Client: What surface of the target does this nanobody cover?

Consultant: It lies across the beta sheet of a cold-shock protein from Alphaproteobacteria, where exposed aromatic side chains are bordered by charged ones. All structures and binding outcomes here are computed, not measured.

Client: The target sequence is: MAKGKVKWFNAAKGYGFIQPEDGDKDIFVHVSALQEAGIESLQDDQPIEYELIDGRDGRQMAGHLKPS

The starting nanobody is: EVQLVESGGGVVQPGGSLRLSCAASGFTSNDTYDYWYRQAAGIERELIASITPDGRTNYVDSVKGRFTISRDNSENTMYLQMNSLRAEDTGLYYCAKQESVREYGEYYILGSDYWGQGTLVTVSS

Folding the sequences together gives this model.
């Protein structure tokens, strides 16, 4: 599992980004990943663990979320 | 309200060409991933071509070099140019679109697929 912190999550838009611990490019997270993990909300700078999963377009996104 | 309407299907001889159209309405942005699928009788629906919001295309091996996906954002229409048609290309062809968002100069898929009703292509001598 990768580690990072929530950069921001906009519940009205249904997506946000996670800032990886290693300083790589920010990782897209969709509200469906929160729903799958049973997470109601994410706050800015919240520590979080995630897995990189393949999207339909071949781009990676965050899945299997686990709040740290 | 989102609508996708395919047209351009018909009967054509092997080796012939057809151009399918998919007219879209109700989308608030041209930033979509666009797809063509086909379904032959008794077979699962198969993705055959895709195009990203920034114009990158991909094809399954069975249609590479014969089919071309394109999009005209000024007309809200995507196309499938089908050349060198074969009997095995016979089937019901569907267009699909998937909304995306642009953040930090990149596109991210958001939401569910939208589907057309399909247009029939028959390749028969």

Consultant: Numbering runs sequentially along each chain, with no antibody scheme. Each step mutates the parent sequence, meaning the best design so far.

Client: Does the N30F variant lose affinity for the target?

Consultant: No, predicted affinity is preserved. Neither side chain at this CDR1 position makes steady contact with the target, and the parent sequence keeps N30.

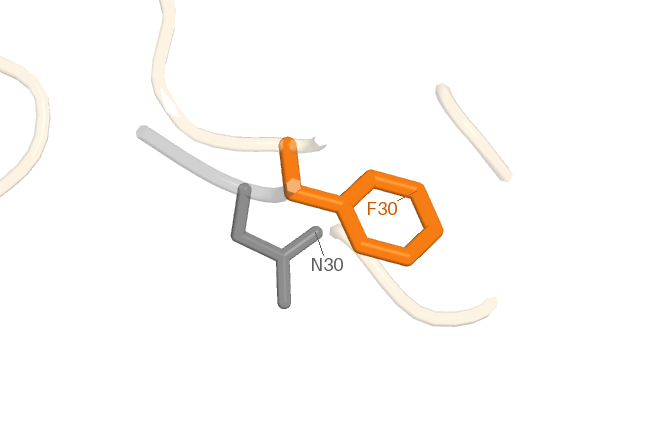
N30F, with the old side chain gray and the new one orange; target residues, blue elsewhere, are too distant to appear. Only one of the repeated predictions is pictured each time, with dashes for its possible hydrogen bonds; the discussion ignores those that don't recur across predictions.

Client: How would E106M change the interaction?

Consultant: It likely wouldn't change it. In CDR3, E106 forms salt bridges with target K25 and R59. Methionine gives up both but still rests against R59, suggesting that the charge is dispensable. E106 stays.

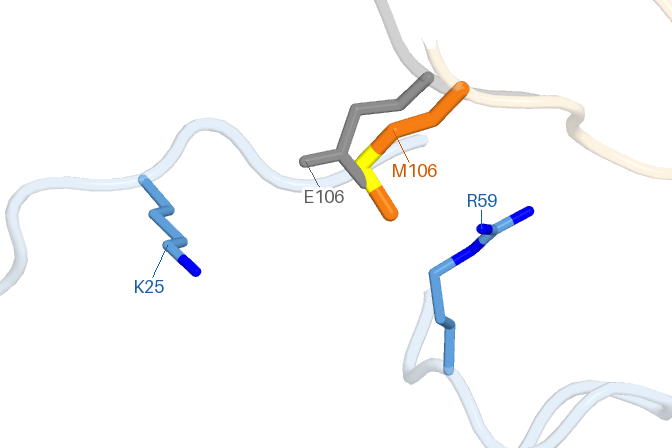
E106M with target K25 and R59.

Client: Consider E103Q. Does it raise, lower, or preserve binding?

Consultant: It lowers predicted binding. E103 in CDR3 lies against target W8, Y15 and F17 and hydrogen-bonds to Y15. Glutamine is similar in size but neutral, so charge may matter, though the variant cannot be placed reliably enough to compare contacts.

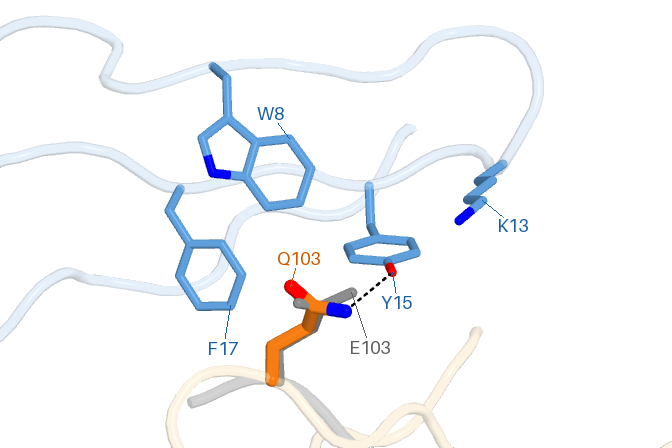
E103Q with target W8, K13, Y15 and F17.

Client: Classify G111P as affinity-enhancing, affinity-reducing, or neutral.

Consultant: Affinity-enhancing in the prediction, so it enters the parent sequence. Glycine at this CDR3 position only grazes target H30, whereas proline packs against it and probably stiffens the loop. Binder V101 also gains contact with target F28, and binder E103 a salt bridge with target K13. Binder Y33 and Y108 lose their contacts with target D57 and R59, respectively.

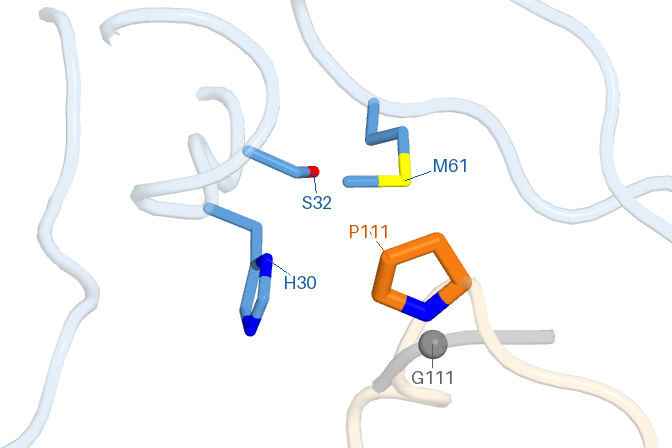
G111P with target H30, S32 and M61, the old binder laid onto the new pose.

Client: Does N58K cost any affinity?

Consultant: No, modelled affinity is about the same. Neither asparagine nor lysine at this CDR2 position engages the target consistently, and N58 stays.

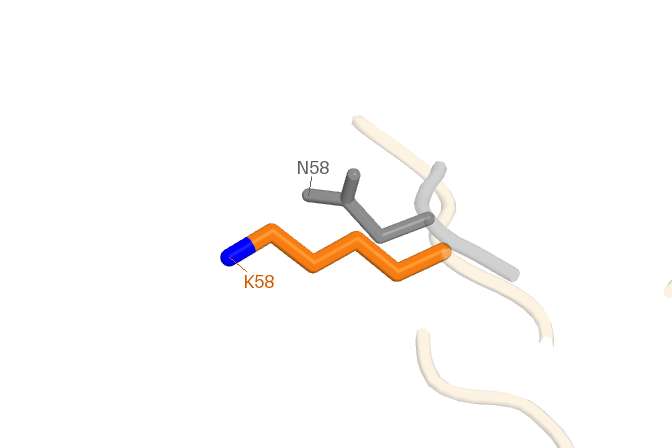
N58K, with no target residue close enough to draw.

Client: What would I109P do to the interaction?

Consultant: It is predicted to strengthen it, and is carried forward. I109 in CDR3 leans on target R59, while proline only brushes F28, D57 and R59. Binder E106 gains a salt bridge to target K25, but binder R56 comes near the like-charged target R59. These contacts don't clearly explain the gain; proline may help hold the loop in its bound shape.

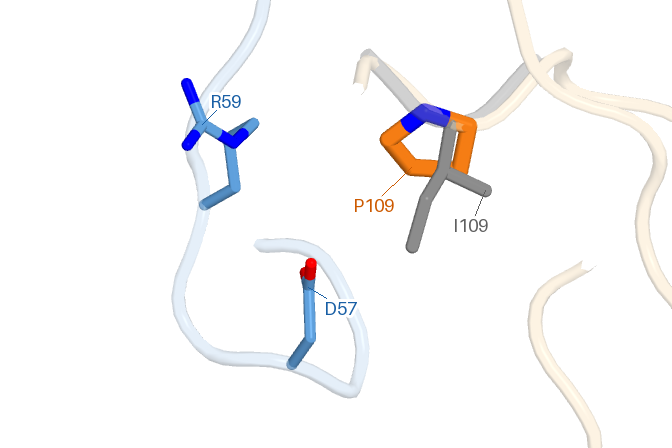
I109P with target D57 and R59.

Client: Take Y33F. Is binding raised, lowered, or preserved?

Consultant: Predicted binding rises greatly, and F33 joins the parent sequence. Without its hydroxyl, this CDR1 ring packs against target R59 instead of D57, and binder S50 and N58 gain hydrogen bonds to D57. Plausibly, the change frees that carboxylate for better partners in CDR2.

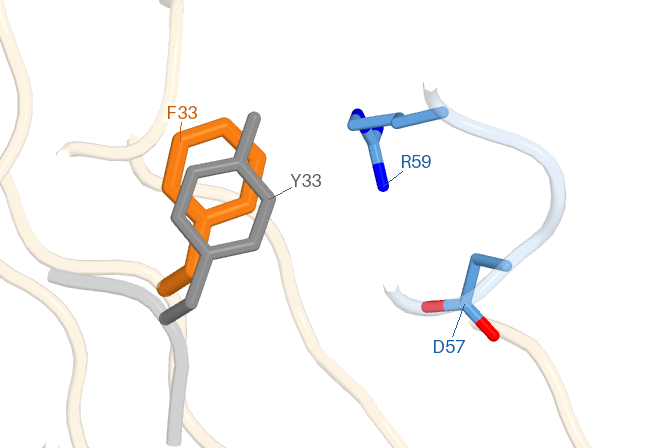
Y33F with target D57 and R59.

Client: Is P111E affinity-enhancing, affinity-reducing, or neutral?

Consultant: Strongly affinity-reducing, as modelled. Glutamate still contacts target H30 and adds a backbone hydrogen bond to it, but the pose shifts. Binder F33 leaves target R59, and both CDR2 hydrogen bonds to target D57 disappear. Proline's rigidity may be supporting distant contacts.

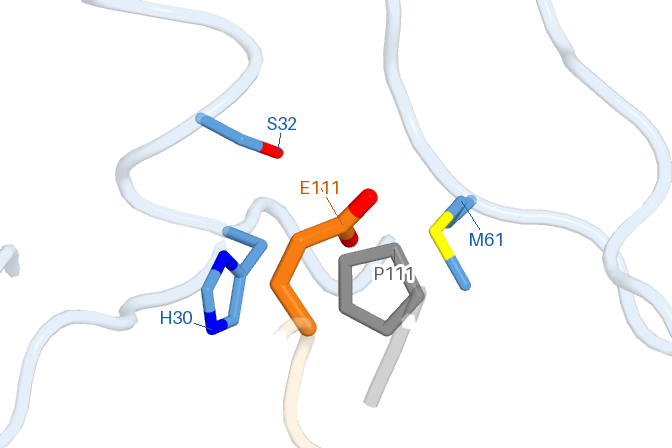
P111E with target H30, S32 and M61.

Client: Does the Y35F variant lose affinity?

Consultant: Yes, a large loss is predicted. Either ring at this CDR1 position lies against target R56, but without the hydroxyl, hydrogen bonds vanish between binder N58 and target D57 and between binder Q98 and target R56. The hydroxyl seems to help organize this polar patch.

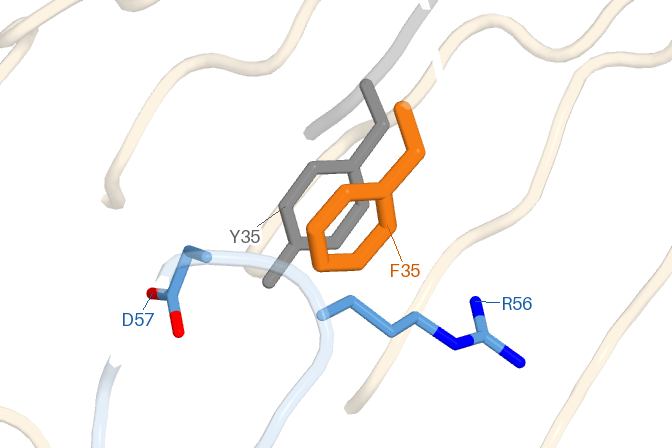
Y35F with target R56 and D57.

Client: How would E103V change the interaction?

Consultant: It is expected to weaken it greatly. Valine still touches target W8, Y15 and F17, but cannot make the salt bridge to K13 or the hydrogen bond to Y15. Both CDR2 bonds to target D57 also go, as does binder P109's contact with target R59. Packing alone appears insufficient here.

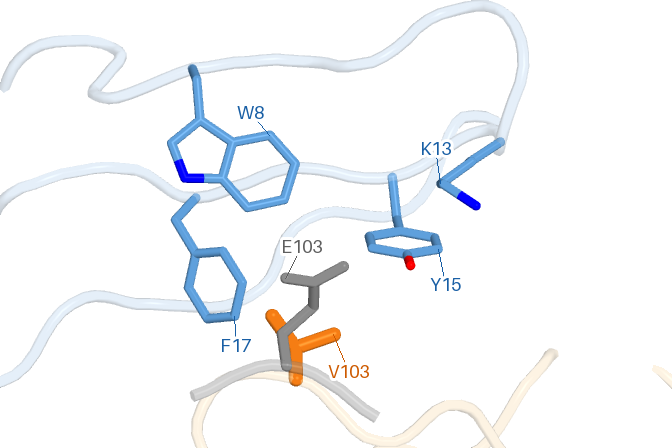
E103V with target W8, K13, Y15 and F17.

Client: Consider S50D. Does binding rise, fall, or hold?

Consultant: It falls sharply in the prediction. Serine hydrogen-bonds to target D57, whereas aspartate hardly contacts it, probably because the two carboxylates repel. Binder N58 and Q98 lose their hydrogen bonds to the target too.

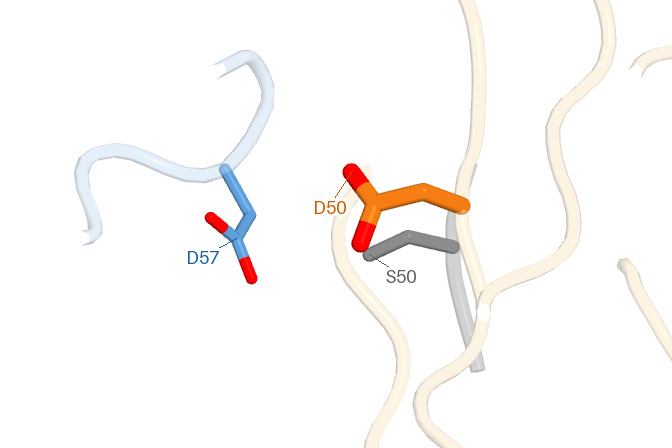
S50D with target D57.

Client: How would you classify T52D?

Consultant: Neutral for predicted affinity. T52 in CDR2 only skims target R59. Aspartate forms a salt bridge with it, and binder R56 no longer sits close to that arginine, but binder N58 loses its bond to target D57. The effects may cancel, and T52 stays.

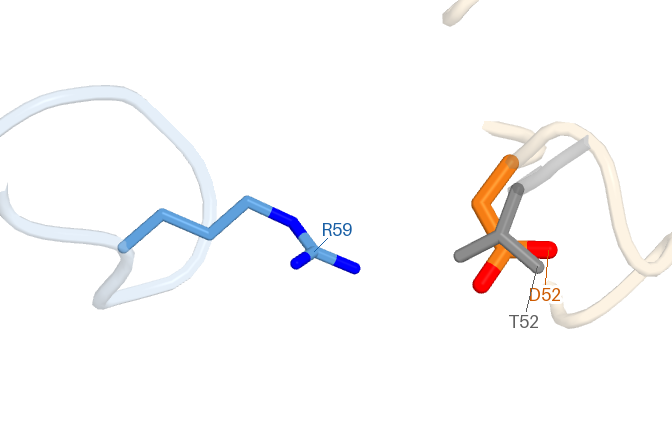
T52D with target R59.

Client: Is affinity lost with P111G?

Consultant: Yes, computed affinity drops steeply. Returning to glycine leaves little contact with target H30. Binder F33 moves from target R59 to D57, and CDR2 trades its two bonds to D57 for bonds to the target backbone. A more flexible loop may hold the interface less precisely.

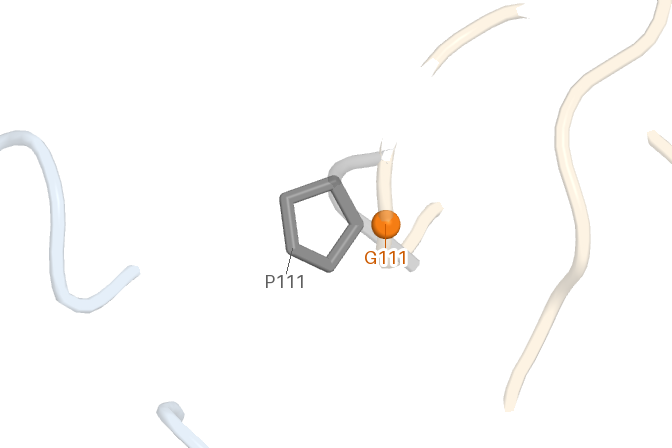
P111G, the old binder laid onto the new pose, with no target residue close enough to draw.

Client: How would E103I affect the interaction?

Consultant: It would weaken it greatly, by prediction. Isoleucine contacts target Y15, F17 and F28, giving up W8, the K13 salt bridge and the Y15 hydrogen bond. Binder F33 again moves to target D57, which loses both CDR2 bonds. Together with glutamine and valine, this points to a need for the carboxylate.

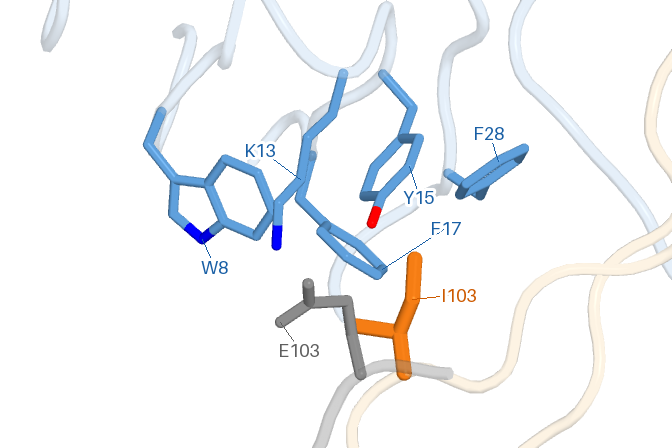
E103I with target W8, K13, Y15, F17 and F28.

Client: Does V101P raise, lower, or preserve binding?

Consultant: It lowers predicted binding severely. V101 in CDR3 nestles against target Y15 and F28. The variant has no dependable pose, so contacts can't explain the result, but proline may force an unsuitable backbone shape here.

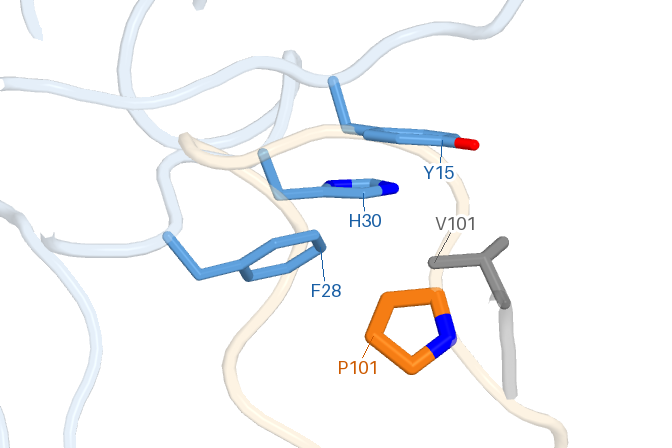
V101P laid onto the earlier design's pose, with target Y15, F28 and H30.

Client: Classify D113E: enhancing, reducing, or neutral?

Consultant: Affinity-reducing, as computed. Both acids at this CDR3 position form a salt bridge with target R56, but with glutamate, binder Q98 and N58 lose their bonds to target R56 and D57. The extra methylene may disturb the local geometry.

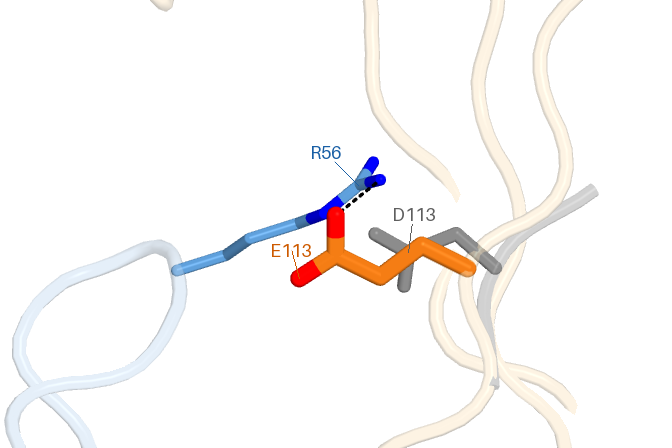
D113E with target R56.

Client: Does the P111H variant lose affinity?

Consultant: Yes, the predicted loss is large. Histidine keeps the packing against target H30, adds a backbone hydrogen bond to it, and reaches target S32 with both packing and a hydrogen bond. Yet binder F33 leaves target R59, and both CDR2 bonds to target D57 break. Extra local contacts apparently cannot replace proline's constraint.

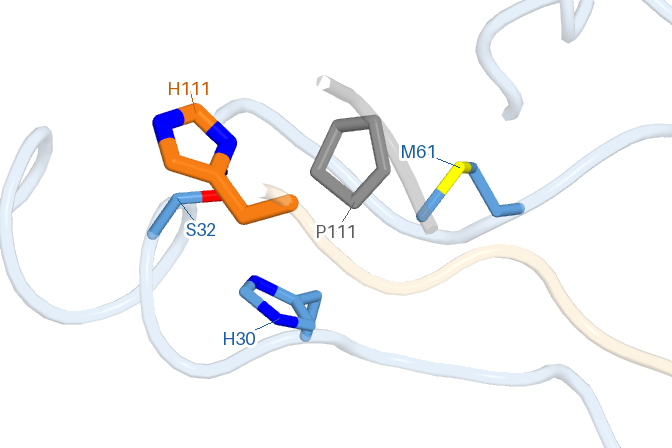
P111H with target H30, S32 and M61.

Client: How would Y35L change the interaction?

Consultant: It is predicted to weaken it greatly. Leucine still touches target R56, but binder S50, N58 and Q98 all lose their hydrogen bonds, and new contacts from binder E106 and Y107 to target R59 don't compensate. As with phenylalanine, a purely hydrophobic side chain seems unable to support the polar network.

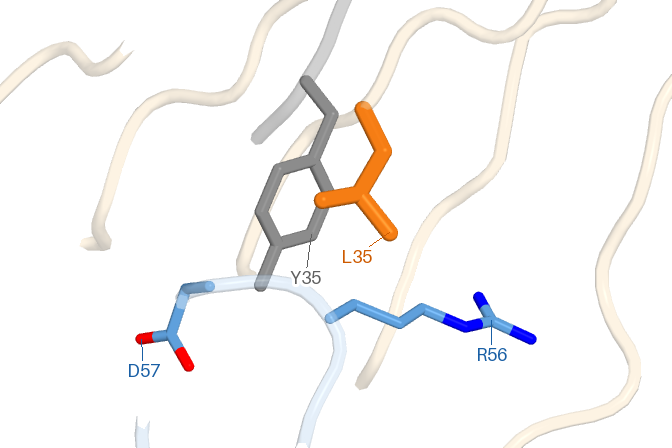
Y35L with target R56 and D57.

Client: Which design is best overall?

Consultant: The one carrying G111P, I109P and Y33F. It is predicted to bind far better than the start, with a confidently modelled interface. Its sequence is: EVQLVESGGGVVQPGGSLRLSCAASGFTSNDTFDYWYRQAAGIERELIASITPDGRTNYVDSVKGRFTISRDNSENTMYLQMNSLRAEDTGLYYCAKQESVREYGEYYPLPSDYWGQGTLVTVSS

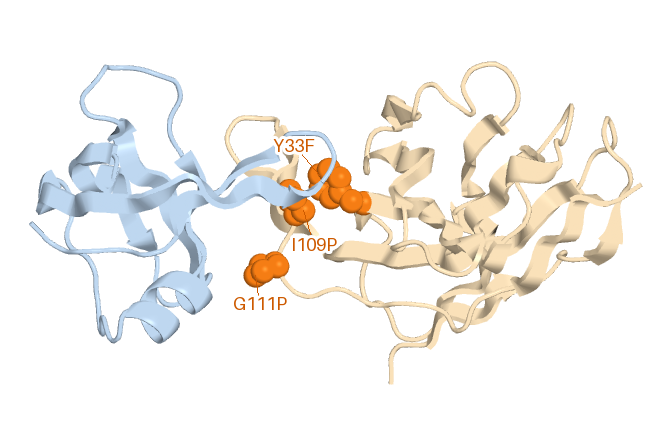
The final complex, with the target pale blue, the binder pale orange, and the side chains from Y33F, I109P and G111P as orange spheres.

Client: What does this target want from a binder?

Consultant: The predictions favor a CDR3 that covers target W8, Y15, F17 and F28 with V101, Y104, Y108 and a glutamate at 103, which also pairs with target K13. They favor prolines at binder 109 and 111, beside target R59 and H30, probably for loop shape.

At the charged edge, they favor binder F33 against target R59, and neutral hydrogen-bond donors, S50 and N58, facing target D57. Target R56 is held by binder Y35, Y37, Q98 and the short acid D113.

On the binder, they argue against an acid at 50, an uncharged residue at 103, proline at 101, a longer acid at 113, and replacing Y35 or P111. Several such mutations keep their local contacts yet lose hydrogen bonds to target D57, so judge each substitution across the whole interface.